Fitting a minibinder to an RNA 2',3'-cyclic phosphodiesterase

How do you get a small protein to hold on to a surface that is both charged and greasy? Our target is an RNA 2',3'-cyclic phosphodiesterase from Geobacteraceae, and the site mixes arginines with exposed phenylalanines and aliphatic side chains. Charged groups give up water reluctantly, while nonpolar ones are better off covered, and a binder has to deal with both at close quarters.

Here is the target sequence: MYRLFVAIDLPGSVRAQLADLGRELDGVRLVPPDQLHLTLRFIGNADDECFQRIKDSLATVTSPPFTLALAGVGCFPSPRRPRVIWAGITPNERLTLLQRAVEKAVAAAGIPPEERPFCPHITLARLKEAIPEGFPAFQSRHGGLSAEPFTVEEFLLYSSTLTAGSALHRREASYRLTG

And here is our starting design, a helical minibinder of 75 residues: RRYSFEEIKKFLPKGAYDFFFFVGEDAQNKFNKYYRETGSPEIAAKEIVEYLLEEYGETPDPLYAHLTRDLRREQ

Modelled complex:
């Protein structure tokens, strides 16, 4: 049994920048720098046969390489009661097309479609029960977050194993963008 | 008496353990608080399922949305 998601990795410089940003927050569960990612589709539980179908179907996805840029910070579900703090992504047509192609490939493997809209973001931290005192100031300070655009040349199929208060990610497959 | 993660697993529905475990120490503390108030680990488990759905169930984060969906399927 696997818990699967499809994602884009971040370059080391972007990971370092976001990790430094996250360290300004007290009382949160930070996402480790090596686990920072942009989710394209969270699939969930899959047995070995389903996993193989997903892996094979994702190999049919084609996209040229493209660039992405960070755009501000935000939270889910709302600033009044945040549970997740994230870095945003500048709207990007290539990213939208890639996500749609991934969605179609996952559906072709027999997975029900995602009902929630695609909302590009990079999760930085998950909040504990108490809201950090410094969160409003953090959001105000970083509303203008931006960075040099980075190139997306692949997407990945990950499996996730949950541990007490954390997750471990394993790369199951990678798919180059060539075309 | 304070229940550990492994002990609490026995009282949770199958779809709740990963969610409970991922929330971590906050969820464990909440379970034990419910147990102290009620004297029943079975009631505490029911309360913790409701807490997880109420606290995280409307979060559009992909992982929390997945965990919520799995828990609701077990209900």
């Amino acid at each position: 049994m696997y818990r699967l998601f499809v994602a884009i990795d971040l370059p080391g410089s972007v990971r370092a920048q976001l990790a430094d940003l996250g360290r300004e927050l007290d009382g949160v569960r930070l996402v480790p720098p090596d686990q920072l990612h942009l989710t394209l589709r969270f699939i969930g539980n899959a047995d070995d046969e389903c996993f193989q179908r997903i892996k094979d179907s994702l190999a049919t996805v084609t996209s040229p390489p493209f660039t992405l840029a960070l755009a501000g910070v935000g939270c889910f579900p709302s600033p009044r009661r945040p549970r997740v703090i994230w870095a945003g992504i500048t709207p990007n047509e290539r990213l939208t097309l890639l996500q749609r192609a991934v969605e179609k490939a996952v559906a072709a493997a027999g997975i029900p479609p995602e009902e929630r809209p695609f909302c590009p973001h990079i999760t930085l931290a998950r909040l504990k029960e108490a809201i950090p005192e410094g969160f409003p100031a953090f959001q105000s300070r970083h509303g203008g977050l931006s960075a040099e655009p980075f190139t997306v040349e692949e997407f990945l199929l990950y499996s996730s194993t949950l541990t007490a208060g954390s997750a471990l990610h394993r790369r199951e497959a990678s798919y180059r963008l060539t075309g | 008496r304070r229940y550990s993660f492994e002990e609490i697993k026995k009282f949770l529905p199958k779809g709740a353990y990963d969610f409970f475990f991922f929330v971590g120490e906050d969820a464990q503390n909440k379970f034990n608080k419910y147990y102290r108030e009620t004297g029943s680990p079975e009631i505490a488990a029911k309360e913790i399922v409701e807490y997880l759905l109420e606290e995280y169930g409307e979060t559009p984060d992909p992982l929390y949305a997945h965990l919520t969906r799995d828990l609701r399927r077990e209900q």

All the structures and binding effects you will meet are computed rather than measured, and they could be mistaken. Each mutant is built on the best design so far, which we call the parent. Mutations are always in the binder.

Mutant 1. We begin with G24T/E55W. Binder G24, in a loop, only grazes target G165, while E55, in helix 4, forms salt bridges with target R81 and R83. This variant, set against the parent, is predicted to be a far weaker binder. The model cannot place it reliably, so we have no new contacts to read. Tryptophan gives up the charge pairing, and threonine may strain a turn that glycine makes easily; either could be responsible. The starting design remains the parent.

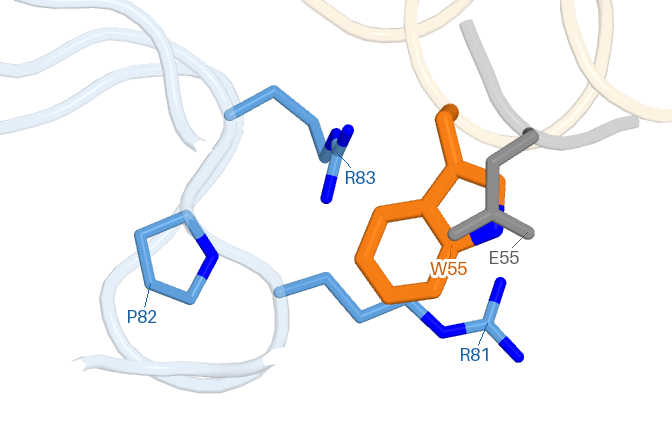
E55W beside target R81, P82 and R83, with the old side chain in gray, the new one in orange and target residues in blue. Throughout, dashed lines are the polar contacts of just the one model drawn; the text follows the consensus of the predictions, so the two can differ.

Mutant 2. Next is P60I. Binder P60 lies in the loop leading into helix 5 and rests against target F76 and P77. Against this target, P60I makes for a much worse binder in the prediction, with no dependable bound arrangement. Isoleucine is amply hydrophobic, so greasiness alone seems insufficient. Proline's compact ring, and the restraint it puts on the loop, probably matter. We keep the parent.

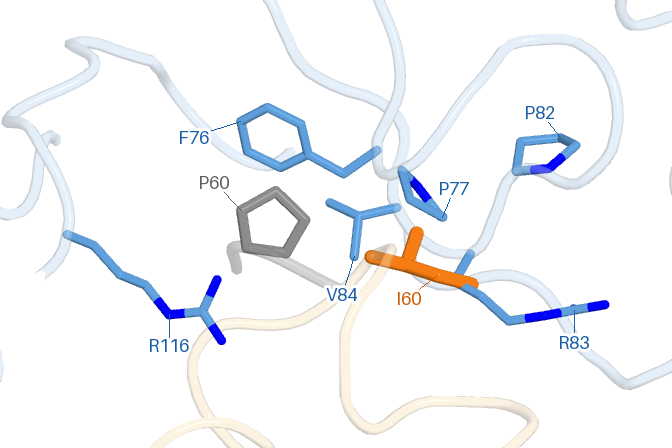
P60I, laid onto the parent's pose, near target F76, P77 and R116.

Mutant 3. Now take E55Y/P62L/H66D. Binder E55 pairs with target R81 and R83; in helix 5, P62 nestles against target T39, F42 and H121, and H66 lies against F42 and G44. The binder bearing these mutations is expected to stick far worse than the parent, and we set it aside. Its position on the target is uncertain. It loses an acid beside arginines and changes residues that cover F42, but we cannot apportion the blame.

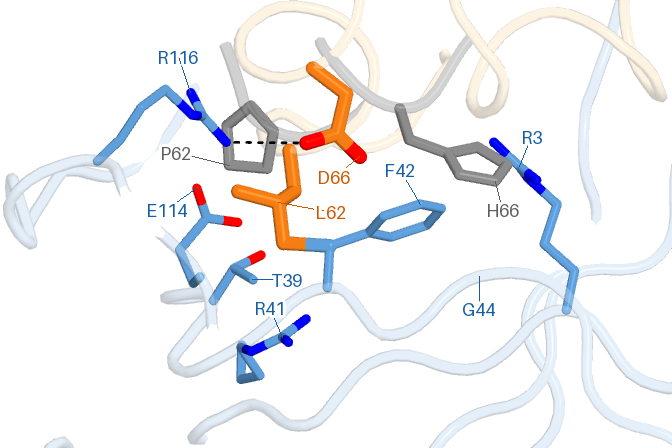
P62L and H66D among target residues including T39, F42 and G44.

Mutant 4. Y64A/A65G/D70L falls entirely in helix 5. Binder Y64 hydrogen-bonds to target R29 and touches V84, A65 meets target R116, and D70 just brushes target N45. Were the binder to take on these mutations, the predicted result would be a large loss of binding, so they go no further. No trustworthy complex emerges. Alanine cannot supply tyrosine's reach or hydroxyl, and glycine tends to loosen a helix, which makes both plausible contributors.

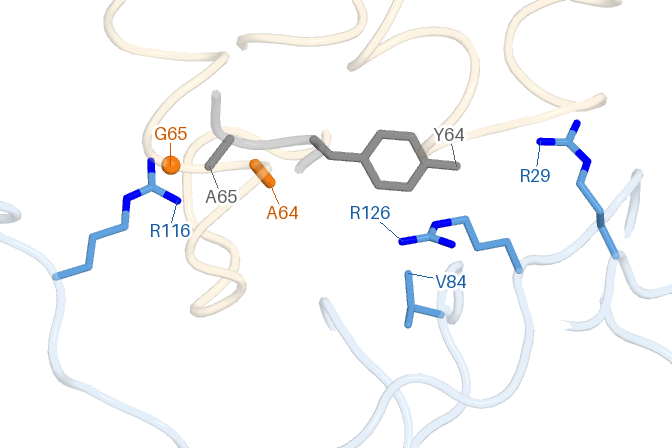
Y64A and A65G with target R29, V84, R116 and R126.

Mutant 5. Consider F21L/K30R/Y35F. Binder F21, in helix 2, lies against target T163 and A164 and makes a backbone hydrogen bond with G165. In helix 3, K30 pairs with target E129, and Y35 has no lasting target contact. These substitutions greatly enhance predicted affinity, and this becomes the parent. L21 retains the old contacts and adds target L162; R30 keeps the salt bridge; F35 still makes no steady contact; and binder D26 now leans on E129. Leucine may fit the target's hairpin more closely, though the gain belongs to the set as a whole.

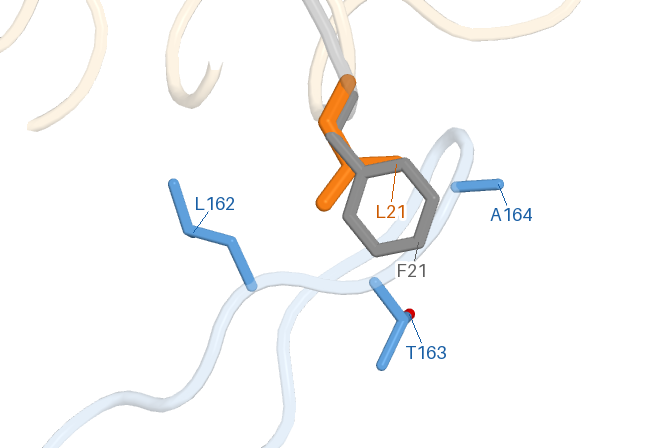
F21L against target L162, T163 and A164.

Mutant 6. On to D18S/Y51R/Y64N. Binder D18, in helix 2, pairs with target R3 and touches L162. Y51, in helix 4, rests against and hydrogen-bonds to target E129, while Y64 bonds to target R29 and contacts V84 and R126. If these mutations are made, binding is likely to be far poorer, and the parent stands. The model finds no convincing placement. Arginine might seem a natural partner for E129, but any benefit is hidden in a set that removes an acid and both tyrosine rings.

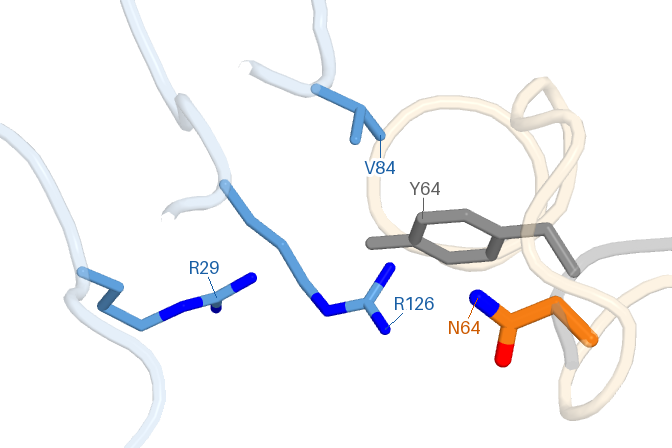
Y64N beside target R29, V84 and R126.

Mutant 7. P62Q changes the binder proline at the start of helix 5, which sits against target T39, F42 and H121. The P62Q variant is computed to be a much weaker binder than the parent, and we drop it. It has no well-defined bound position. A long, flexible side chain probably suits this spot poorly, and the helix loses a residue well suited to its first turn.

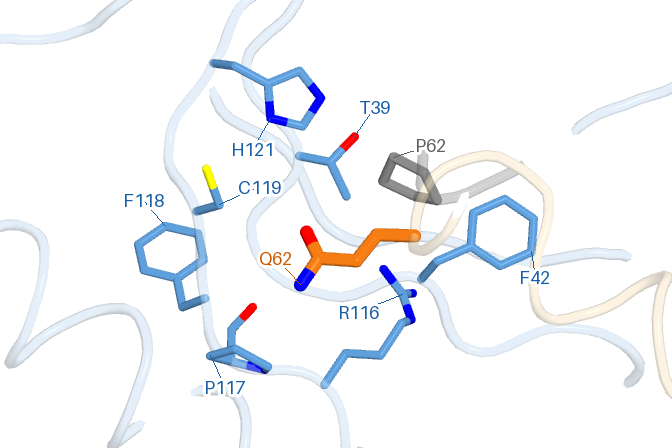
P62Q, laid onto the parent's pose, near target T39, F42 and H121.

Mutant 8. With F22N we turn to helix 2. Binder F22 contacts target R126, L162 and S166, and its backbone hydrogen-bonds to R29. F22N makes for a far worse predicted binder and is not kept. The backbone bond survives, but the side-chain packing disappears, and binder L63 and L67 also lose touch with target L162. That suggests the phenyl ring supports a hydrophobic cluster extending beyond its own contacts.

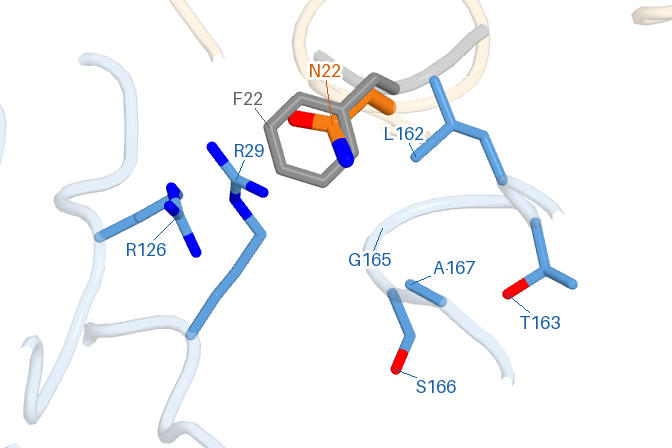
F22N with target residues including R29, R126, L162 and S166.

Mutant 9. Here we have F5I/L21K. Binder F5, in helix 1, rests on target A164; L21 covers target L162, T163 and A164 and shares a backbone bond with G165. The binder bearing this pair is predicted to stick worse than the parent, which stays. I5 hardly reaches A164. K21 keeps T163, A164 and G165, but trades packing against L162 for a hydrogen bond to its backbone. Binder F22 gains a backbone bond to G165, while D18 loses L162. The added bonds apparently do not repay the lost nonpolar contact.

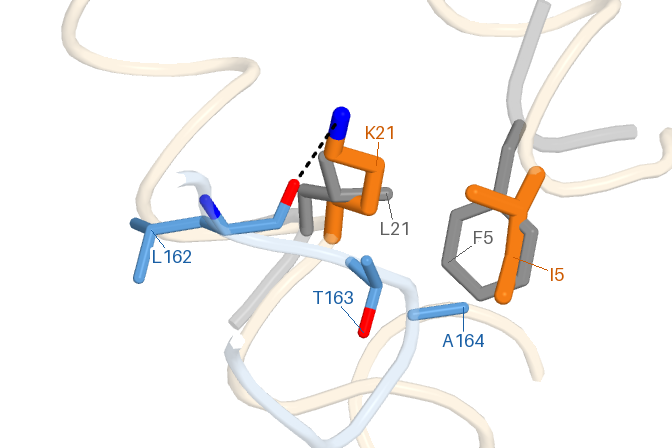
L21K and F5I beside target L162, T163 and A164.

Mutant 10. P62L now appears alone, replacing the binder proline that meets target T39, F42 and H121. Were the binder to take it on, we would expect a large loss of binding, so it is left behind. L62 still touches T39 and F42, but not H121. Binder L63 and L67 part from target L162, and binder K14 comes near the like-charged target R3. Since both glutamine and leucine fare badly, proline's size and rigidity seem to count for more than polarity.

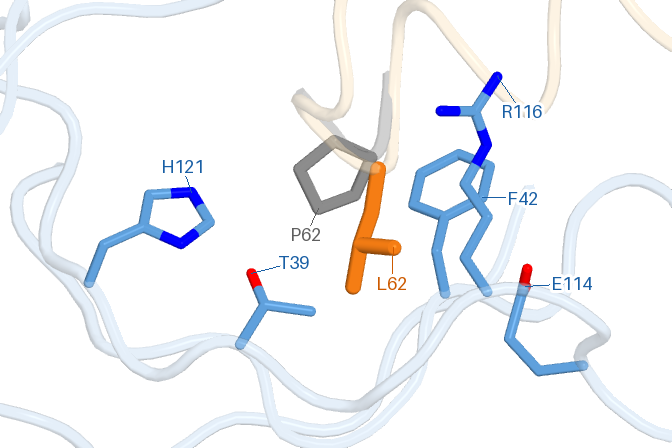
P62L with target residues including T39, F42 and H121.

Mutant 11. In F22K/Y56M, binder F22 is the residue against target R126, L162 and S166, with a backbone bond to R29, and Y56, in helix 4, lies along target R83. These substitutions sharply reduce predicted affinity, and the parent is unchanged. The docking is too uncertain to interpret. Lysine would bring positive charge toward R126, and both aromatic rings are gone, though their separate effects are unknown.

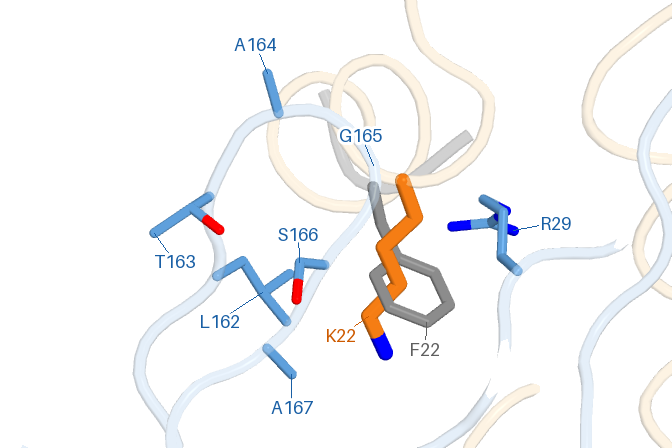
F22K, laid onto the parent's pose, near target R29, L162 and S166.

Mutant 12. D61E lengthens a binder loop residue by one methylene. D61 touches target V84, hydrogen-bonds to T123 and pairs with R126. If D61E is made, binding is likely to be better, and we adopt it. E61 keeps V84 and the salt bridge and now reaches target F76, although the T123 bond goes. There are other costs: binder T59 eases off target F76, P62 loses T39, L67 loses L162, and K14 approaches R3. The longer acid may help by covering nonpolar surface while still meeting the arginine, but the contacts only partly explain the gain.

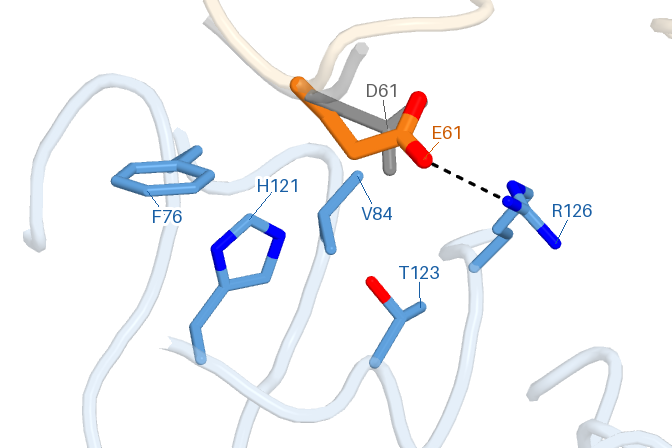
D61E among target F76, V84, H121, T123 and R126.

Mutant 13. Next comes R30Y/E55Q/T59S. Binder R30 pairs with target E129, E55 pairs with target R81 and R83, and the loop residue T59 skims target F76, P77, R83 and V84. This variant, set against the parent, is predicted to bind far more weakly and is discarded. The model settles on no reliable arrangement. Glutamine keeps glutamate's shape without its charge, and tyrosine is neutral too, so lost salt bridges are a reasonable suspect. E55 has changed only in company, however, so we cannot single it out.

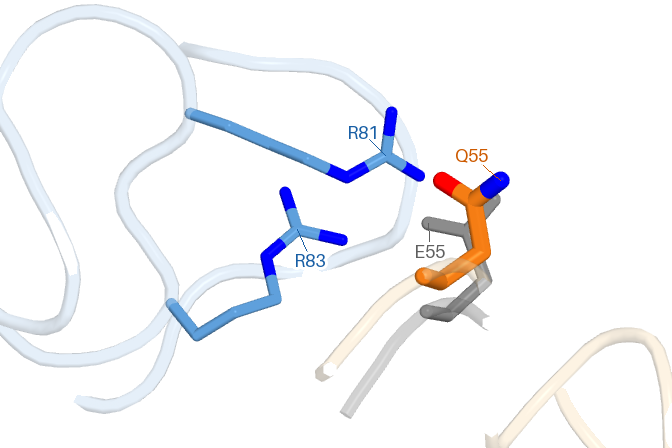
E55Q, laid onto the parent's pose, beside target R81 and R83.

Mutant 14. Now F22L/D70S. In this parent, binder F22 contacts target R126, L162 and S166, and D70 hydrogen-bonds to target N45. Against the target, the pair makes for a much worse binder by prediction, and we do not keep it. L22 holds R126 and L162 and has a backbone bond to R29, but misses S166. S70 makes no stable contact, and binder Y64 loses its bond to target R29. Leucine may not fill the ring's space, although D70S could share the cost.

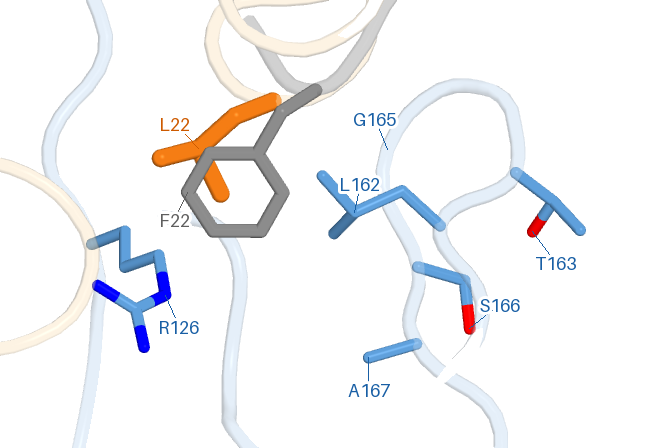
F22L with target residues including R126, L162 and S166.

Mutant 15. Take E58D/L63E. Binder E58, in the loop, is only marginally in contact with target P77; L63, in helix 5, lies against target F42 and L162. The binder bearing E58D/L63E is predicted to stick better, and it becomes the parent. D58 settles against P77 and pairs with target R81. E63 gives up L162, keeps F42 and pairs with target R3, whose salt bridge to binder D18 lapses. Binder E55 gains a backbone bond to R81, E61 bonds to T123, P62 regains T39, and K14 moves away from R3, while D70 loses N45. Both acids find arginines, a plausible source of their joint gain.

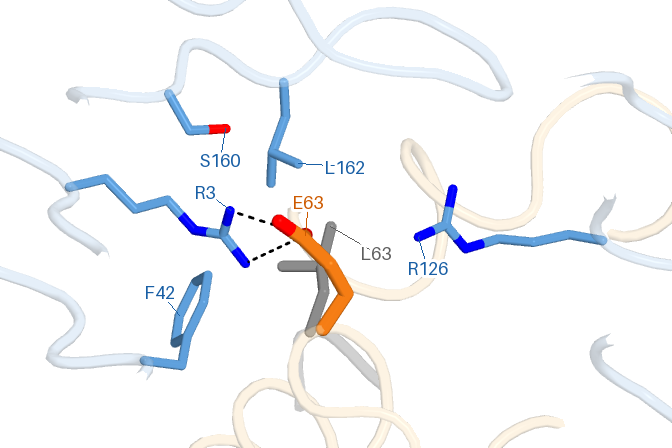
L63E among target R3, F42, R126, S160 and L162.

Mutant 16. Consider L21T/P60W/A65V. Binder L21 covers target L162, T163 and A164 and bonds to the G165 backbone. P60 rests on target F76 and P77, with a backbone bond to R116, which A65 also touches. Were the binder to take on these mutations, the computed result would be a severe loss of binding, so the parent stays. No credible complex is found. Threonine and valine are poor helix formers, and tryptophan, like isoleucine earlier, removes the proline's restraint; any of these could contribute.

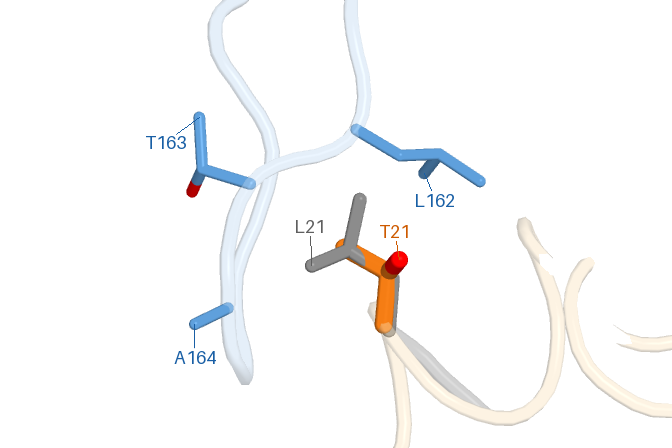
L21T beside target L162, T163 and A164.

The best design overall is therefore mutant 15, which carries F21L/K30R/Y35F/E58D/D61E/L63E. It is predicted to bind far better than the start, and its interface is modelled with confidence.

Here is its sequence: RRYSFEEIKKFLPKGAYDFFLFVGEDAQNRFNKYFRETGSPEIAAKEIVEYLLEEYGDTPEPEYAHLTRDLRREQ

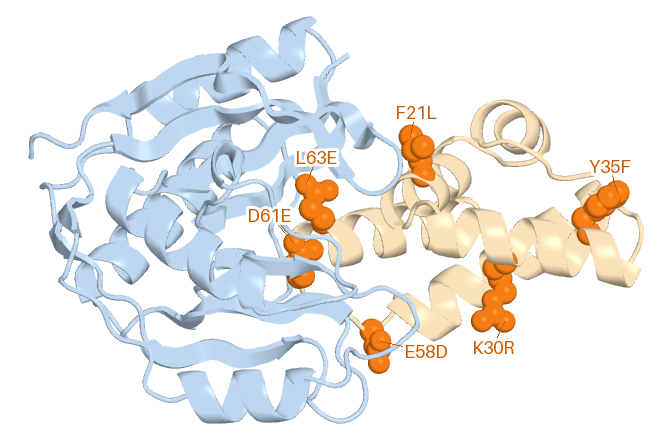
The final complex, with the target in pale blue, the binder in pale orange and side chains that differ from the start as orange spheres.

So what does this target want? The predictions favor acids placed where they can reach its arginines: binder E55 at target R81 and R83, D58 at R81, E61 at R126 and E63 at R3. Glutamate suits position 61, perhaps because its stem also covers target F76 and V84. Target E129 is met instead by binder R30 and Y51.

Among those charges, the predictions favor closely fitted rings and nonpolar groups. Binder F22, with L21 beside it, holds the region around target L162. Binder P60 sits on target F76 and P77, and P62 against T39, F42 and H121. Y56, Y64, A65 and H66 add to the interface, although none is tested alone.

The clearest things to avoid are replacing either of those prolines and putting a small polar residue at binder position 22. With less certainty, the predictions also argue against neutralizing E55, stripping away the interface tyrosines, or giving up hydrophobic contact at positions 5 and 21.